A tryptophan lies among phenylalanines on the strands of this target, pyridoxal 5'-phosphate synthase from Malacalcyonacea, in a site bordered by charged and polar side chains. The binder is a 63-residue minibinder.

Target sequence: MTQEDNPNAALVFFWQPLHKQIRVEGTVSKLSVEESAKYFHSRPVGSQIGACVSHQSLPIPSRQVLIDKEKELTERFAKLEEIPKPDYWGGYLVHPRIIEFWQGQSNRLHDRIQFRRAGYEQLEGQSFDTSNCWNDGEDGWIYSRLSP

Starting binder: QDVISMKISLKDGILRFEVQTEDRELTYEIPVGSDKDLSVVIAGKDVEVDLEDNDLSFYVFPA

The predicted pose of the binder on its target:
């Protein structure tokens, strides 16, 4: 489990044809077994079986291994009230601390706007105090326009 | 001083950010929910959100 090594995560939402991006950075924690199971079982059966077939990072000799396993598990699980969630499958909660918006512009003066929770005013690597560059926003956010 | 606001809403399975600057509005829509693939940004992940009393959280699951 890599959670204890780095309690922070980033999510990137990218719309390449529209030249848009959101980057979300925040604290991350592992969901309970109960919470992960609830979501797992809310998914379509095919997705549940797919999670049981694929064990990320394990080498396999060919794609046929995945096809054969999927067929085997589909037949086996057809007899069960509930597909067992694999122990290695689970979800994470990301609680945002920084949200950054990007919009590409035709004049190359792109919009880059960052919102941060209070207490996250200092930019890493700056040689001067940047805490005065932030503006008070709503709902516990501060904000600044950033150079593209 | 550039005055900028952000409005976050969640309606009909769409997480919407509206960022208003002095000269334009930037809009971002993320489809979310248990039955949706989030193909826009995190390949192979499912994302659900909770927005309660302006407190946003992301629940991220493997595909």
């Amino acid at each position: 489990m890599t959670q204890e090594d780095n309690p922070n995560a980033a999510l990137v939402f990218f719309w390449q044809p529209l030249h848009k991006q959101i980057r979300v950075e925040g604290t991350v924690s592992k969901l309970s077994v109960e919470e992960s199971a609830k979501y797992f079982h809310s998914r379509p059966v095919g997705s549940q079986i797919g999670a049981c077939v694929s064990h990320q990072s394990l080498p396999i000799p060919s794609r046929q291994v995945l096809i054969d396993k999927e067929k085997e598990l589909t037949e086996r699980f057809a007899k069960l009230e509930e597909i067992p969630k694999p122990d290695y499958w689970g979800g994470y909660l990301v609680h945002p601390r920084i949200i950054e918006f990007w919009q590409g512009q035709s004049n190359r003066l792109h919009d880059r706007i960052q919102f941060r929770r209070a207490g996250y005013e200092q930019l890493e690597g700056q040689s001067f105090d940047t805490s005065n560059c932030w503006n008070d926003g709503e709902d516990g956010w501060i904000y600044s326009r950033l150079s593209p | 001083q550039d005055v900028i606001s952000m409005k976050i809403s969640l309606k009909d399975g769409i997480l919407r950010f509206e960022v208003q600057t002095e000269d334009r509005e930037l809009t971002y829509e993320i489809p979310v929910g248990s039955d949706k693939d989030l193909s826009v940004v995190i390949a192979g992940k499912d994302v659900e959100v909770d927005l309660e009393d302006n407190d946003l959280s992301f629940y991220v699951f493997p595909a």

All structures and outcomes here come from computation, and none has been measured. Each round alters the parent sequence, meaning the best design so far, and is compared with it. Substitutions are always in the binder.

## Round 1: Y28M, E29L and V60Y

What follows from making Y28M, E29L and V60Y together? Binder Y28 nestles among target W15, K20, I22 and F101 and hydrogen-bonds to the W102 backbone. E29 only grazes target W15, while V60 touches target L11 and pairs backbones with Y92.

The trio ranks far worse, and no reliable complex is predicted. Losing the well-connected tyrosine is a plausible cause, but the three effects cannot be separated.

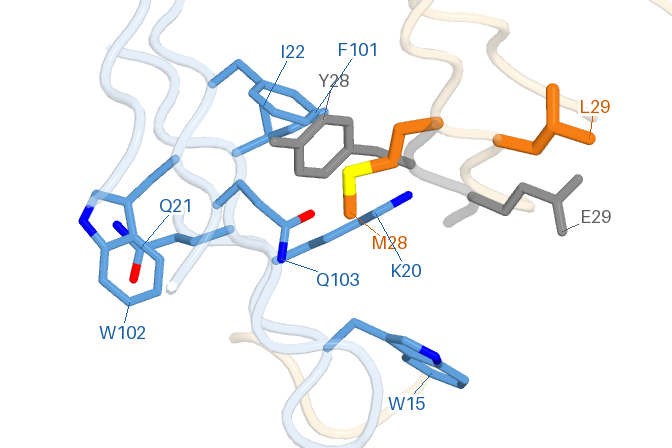
Y28M and E29L near target W15, K20, I22 and F101, with old side chains gray, new ones orange and target residues blue. Here and below, any dashes link polar atoms that lie close in one sampled model; the text goes by what most predictions agree on, which may be fewer bonds.

## Round 2: Y28K

Can Y28K alone put a lysine in the place of the ring that meets target W15, K20, I22 and F101?

The calculation strongly disfavors it and cannot place the binder with confidence. A flexible, charged chain probably suits this largely nonpolar patch poorly, especially beside the target's own K20.

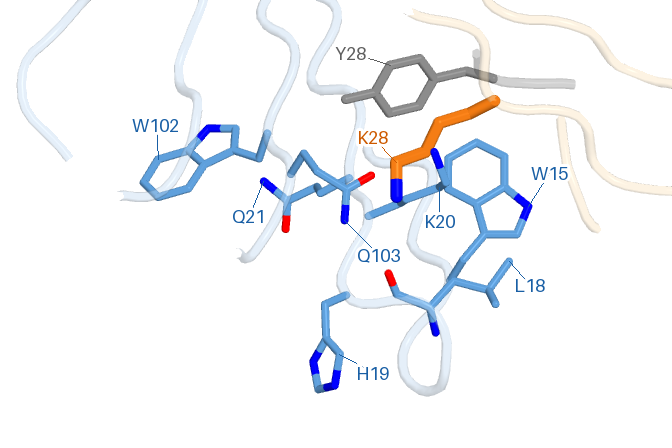
Y28K laid onto the earlier design's pose, with target W15, K20 and W102.

## Round 3: F17Y

Binder F17, on the second strand, rests against target I22, I99 and F101. How does F17Y, which adds just a hydroxyl, fare?

It comes out far behind in the prediction, with no dependable pose. The surrounding side chains are hydrophobic and likely offer the hydroxyl neither room nor a hydrogen-bond partner.

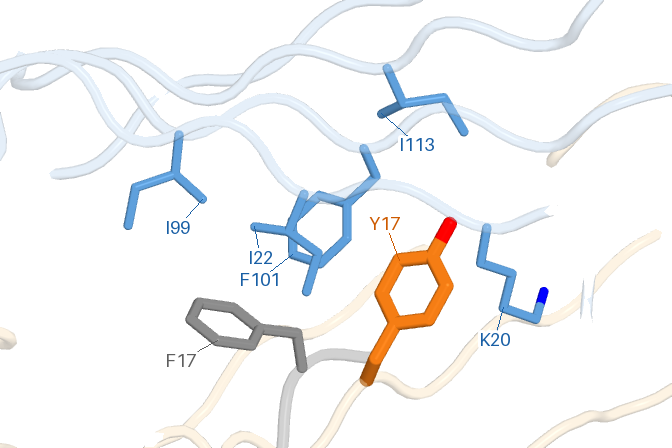
F17Y beside target I22, I99 and F101.

## Round 4: V3K

What does V3K do in the binder's opening loop, where the valine merely brushes target Y143?

The substitution is predicted to be helpful and joins the parent sequence. K3 is just as marginal a contact, but neighboring D2 gains a backbone hydrogen bond to target Y143, while binder V41 loses touch with target F13. Any benefit seems indirect, perhaps because lysine suits an exposed position and lets the loop settle.

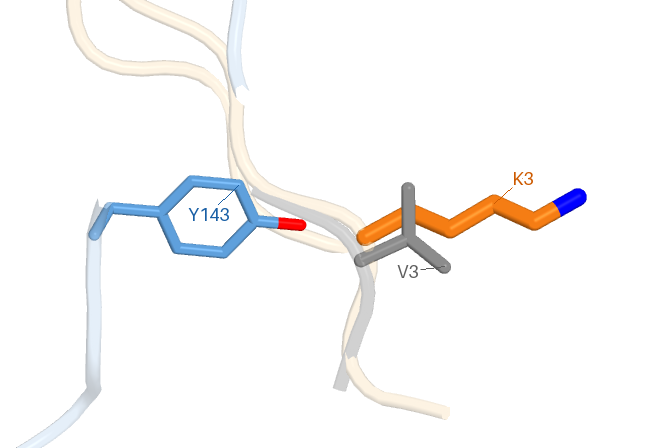
V3K next to target Y143.

## Round 5: Y28Q, S34V and S57E

How does the design respond to Y28Q, S34V and S57E? Binder Y28 fills the patch between target W15 and F101, loop residue S34 has no lasting partner, and S57 hydrogen-bonds to target H95.

This combination is predicted to be very harmful and yields no trustworthy complex. Removal of the ring at 28 may be enough to explain it, as in round 2, though the other substitutions could contribute.

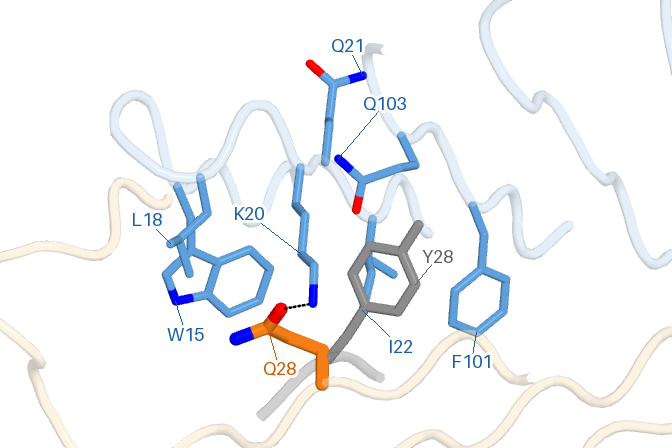
Y28Q among target W15, K20, I22 and F101.

## Round 6: F58K

Binder F58, on the fifth strand, contacts target L11, F13, V24 and P96, and its backbone pairs with V94. What is the effect of F58K?

The variant ranks far worse, and its placement on the target becomes uncertain. Lysine could in principle keep the backbone bond, so the likelier trouble is trading a ring for a charge in a hydrophobic pocket.

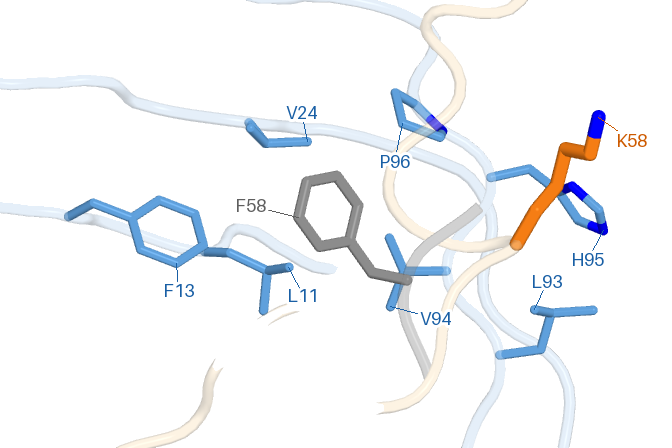
F58K laid onto the earlier design's pose, with target L11, F13, V24 and P96.

## Round 7: D2E, S39P and A63Q

What happens when D2E, S39P and A63Q alter three loop positions? Binder D2 forms a salt bridge with target R145 and a backbone hydrogen bond to Y143. S39 makes no steady contact, and A63 skims target R43 and W89.

The set comes out ahead in the prediction, and all three enter the parent sequence. E2 keeps both interactions, P39 now lies against target F13, F14 and W15, and Q63 only grazes R43. Binder D35 also gains a salt bridge to target R43. Proline's rigid, nonpolar ring is a natural match for aromatic neighbors, but no substitution is tested alone, so the credit belongs to the group.

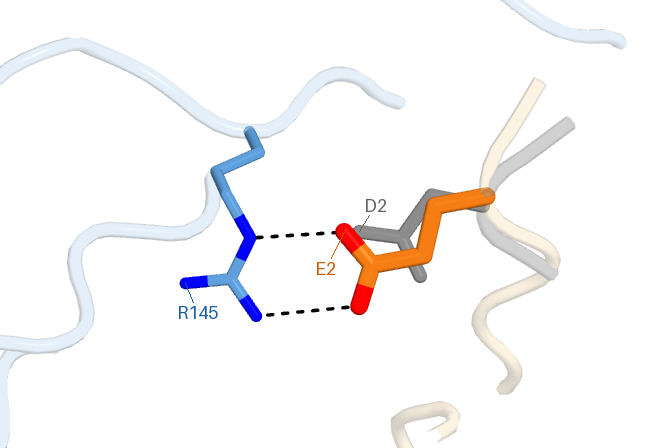
D2E with target R145.

## Round 8: Q1R

The binder's first residue hardly reaches target N135. What comes of lengthening and charging it with Q1R?

The calculation disfavors this. Yet R1 touches target N132 and C133 and hydrogen-bonds to N135 and to the backbones of N132 and W134. These contacts do not explain the outcome, and they show that a busier interface need not rank better.

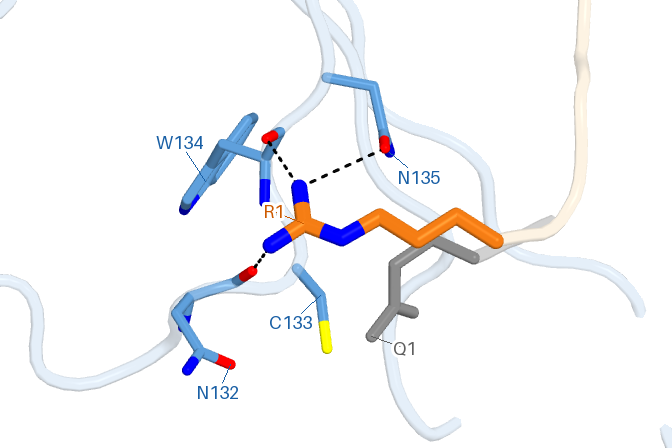
Q1R alongside target N132, C133, W134 and N135.

## Round 9: F17V, L56H and P62V

Where do F17V, L56H and P62V leave the design? Binder F17 meets target I22, I99 and F101, and L56 leans on target P96. P62 touches target W89 and makes a backbone hydrogen bond to R43.

They leave it far behind in the prediction. V17 retains only target F101, H56 shifts to W141, and V62 sits loosely near G90 and Y92. The salt bridge from binder D35 to target R43 disappears too. Weakened packing at several places probably adds up, with each substitution's share unknown.

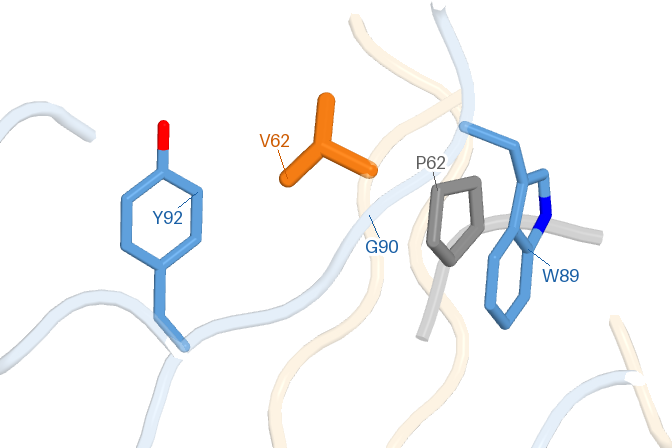
P62V near target W89, G90 and Y92.

## Round 10: S5T

Does it matter if S5T adds a methyl group on the first strand, where the serine has only glancing contact with target F115?

The change is predicted to be harmless but brings no gain, so the parent sequence keeps serine. T5 is equally peripheral, which is probably why the two small polar residues perform alike.

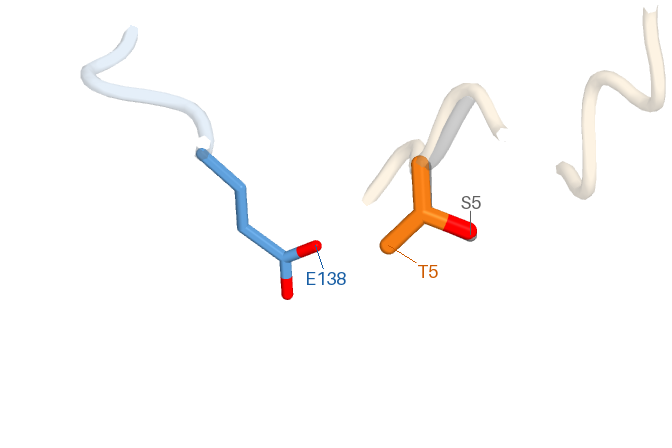
S5T with target E138.

## Round 11: L26M

On the third strand, binder L26 lies against target Q103 and D111. How does L26M compare?

It ranks about the same and is not carried forward. M26 meets the same partners, suggesting that either medium-sized nonpolar chain can cover this polar edge.

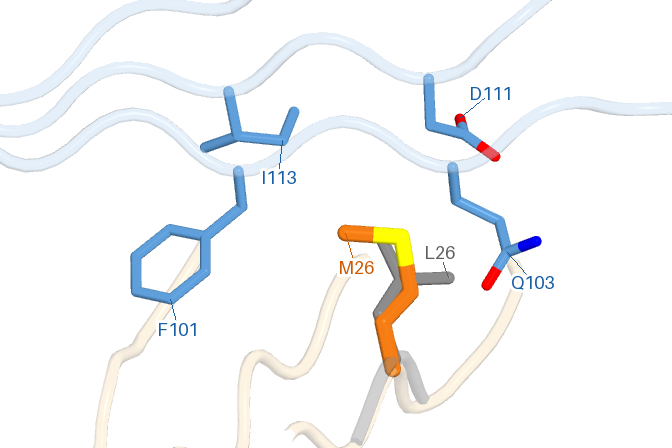
L26M beside target Q103, D111, F101 and I113.

## Round 12: Y28W

What about Y28W, which offers a larger ring where the tyrosine touches target W15, K20, I22 and F101 and bonds to the W102 backbone?

Tryptophan ranks worse, though less severely than the earlier variants that changed this position. It keeps those partners, extends its packing to target W102 and Q103, and adds a hydrogen bond to the Q21 backbone. An aromatic ring seems to preserve the binding mode, but the contacts do not reveal why tyrosine is preferred.

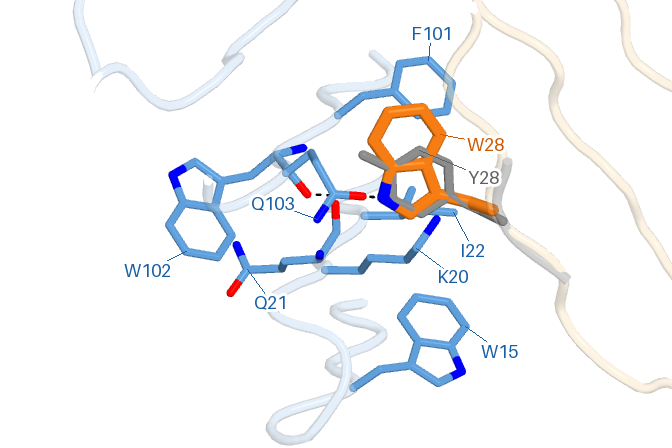
Y28W among target W15, K20, Q21, I22, F101 and W102.

## Round 13: I4S

Binder I4 sits against target I113 and Y143, with a backbone hydrogen bond to the latter. What does shrinking it through I4S do?

This is predicted to be harmful. S4 holds on to Y143 but no longer reaches I113, and more distant contacts rearrange, with binder S57 losing its bond to target H95. Because the backbone bond at position 4 survives, the missing hydrophobic bulk is the likely cost.

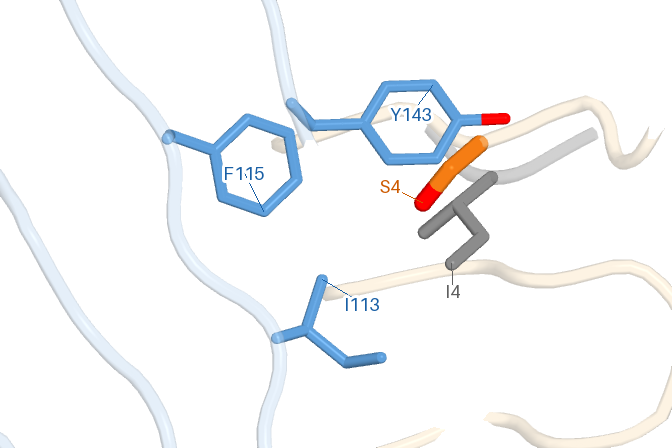
I4S near target I113, F115 and Y143.

## Round 14: L56F

How does L56F fare at the start of the fifth strand, where the leucine rests on target P96?

Phenylalanine comes out behind in the prediction. It touches both P96 and I99 of the target, but binder F58 loses P96 and binder P62 loses its hydrogen bond to target R43. The bigger ring may nudge the whole strand out of place.

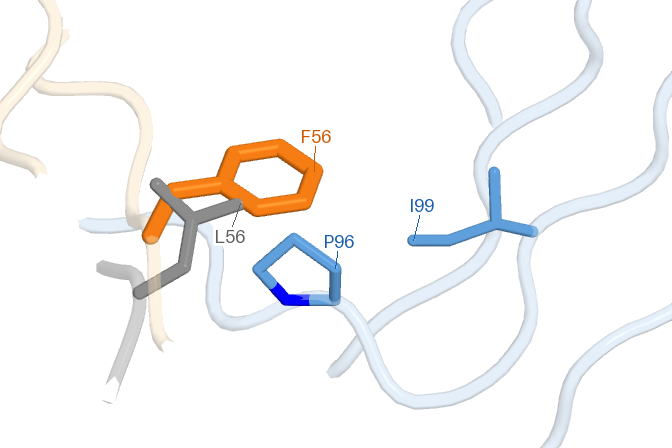
L56F against target P96 and I99.

## Round 15: E2I

Binder E2 pairs its charge with target R145 and hydrogen-bonds through its backbone to Y143. What is the result of E2I?

The substitution is disfavored by the calculation. I2 gives up both interactions and moves to target G137 and E138, while binder E22 picks up a salt bridge to R145. That replacement apparently falls short, suggesting that an acid at position 2, whether aspartate or glutamate, helps hold this loop.

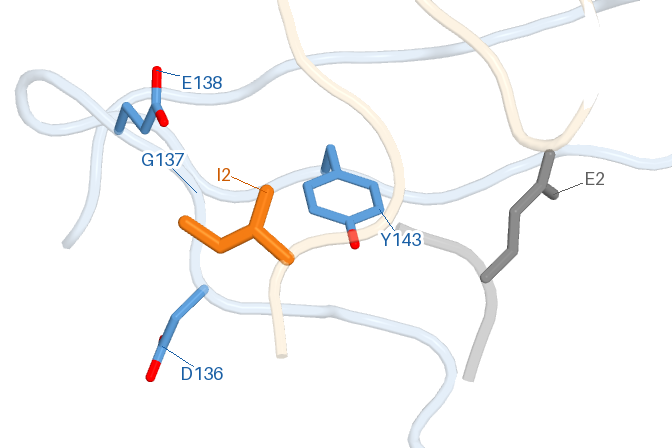
E2I with the old binder laid onto the new pose, near target G137, E138 and Y143.

## Round 16: E29Y

What does E29Y do on the third strand, where the glutamate is at the very limit of contact with target W15?

The variant ranks worse. Y29 gets no better hold on W15, and the distant hydrogen bond from binder P62 to target R43 is lost. The local contacts offer no clear explanation.

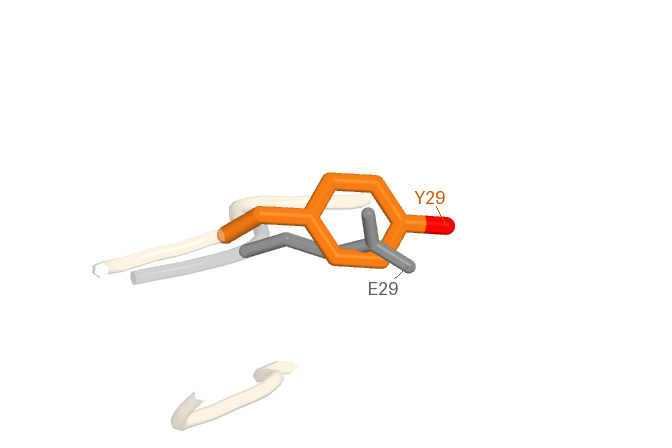
E29Y, with no target residue close enough to be drawn.

## Round 17: L56N

With L56N, a polar side chain of similar size replaces the leucine lying on target P96. How does it rank?

It ranks far worse. N56 only skims target P96, R117 and W141, and the nearby binder N54 loses contact with target D139. Taken with the phenylalanine and histidine variants, this suggests that the position needs both leucine's nonpolar character and its moderate size.

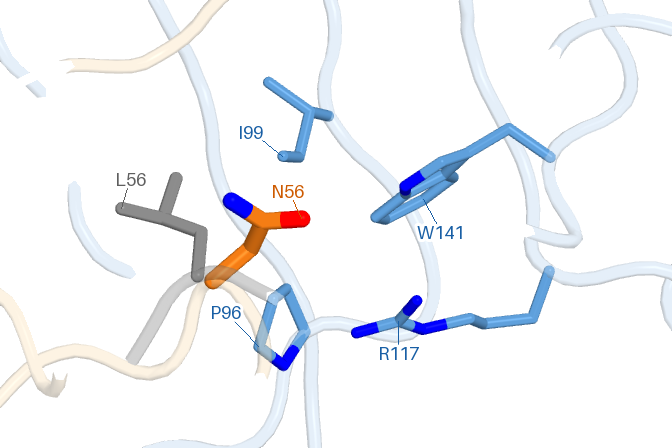
L56N near target P96, I99, R117 and W141.

## What the target wants

The best design is the one from round 7, carrying D2E, V3K, S39P and A63Q. It ranks far better than the starting binder, and its interface is predicted with confidence.

Final binder: QEKISMKISLKDGILRFEVQTEDRELTYEIPVGSDKDLPVVIAGKDVEVDLEDNDLSFYVFPQ

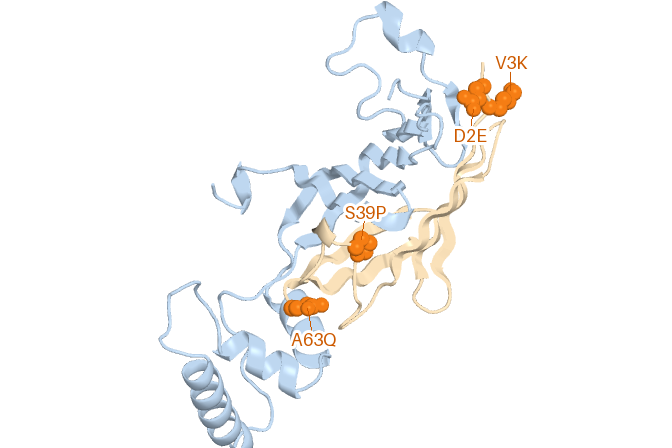
The whole final complex, with the target pale blue, the binder pale orange and side chains that differ from the start as orange spheres.

The predictions favor a hydrophobic core of closely fitted side chains. On the binder, that means tyrosine at 28 for the target's W15 and F101 patch, phenylalanine at 17 against I22 and I99, and phenylalanine at 58 for the pocket of L11, F13, V24 and P96. Leucine at 56 and isoleucine at 4 extend the packing to target P96 and I113, while position 26 accepts leucine or methionine. The modelled fifth strand also pairs its backbone with target Y92 and V94.

Around that core, the predictions favor an acid at binder position 2 facing target R145 and lysine at 3. Proline at 39, beside the target's aromatic strand, is favored as part of a group. They disfavor charge or added polarity at the core positions, larger rings at 28 and 56, and a small polar residue at 4. Extra contacts alone, as with arginine at position 1, are no assurance of stronger predicted binding.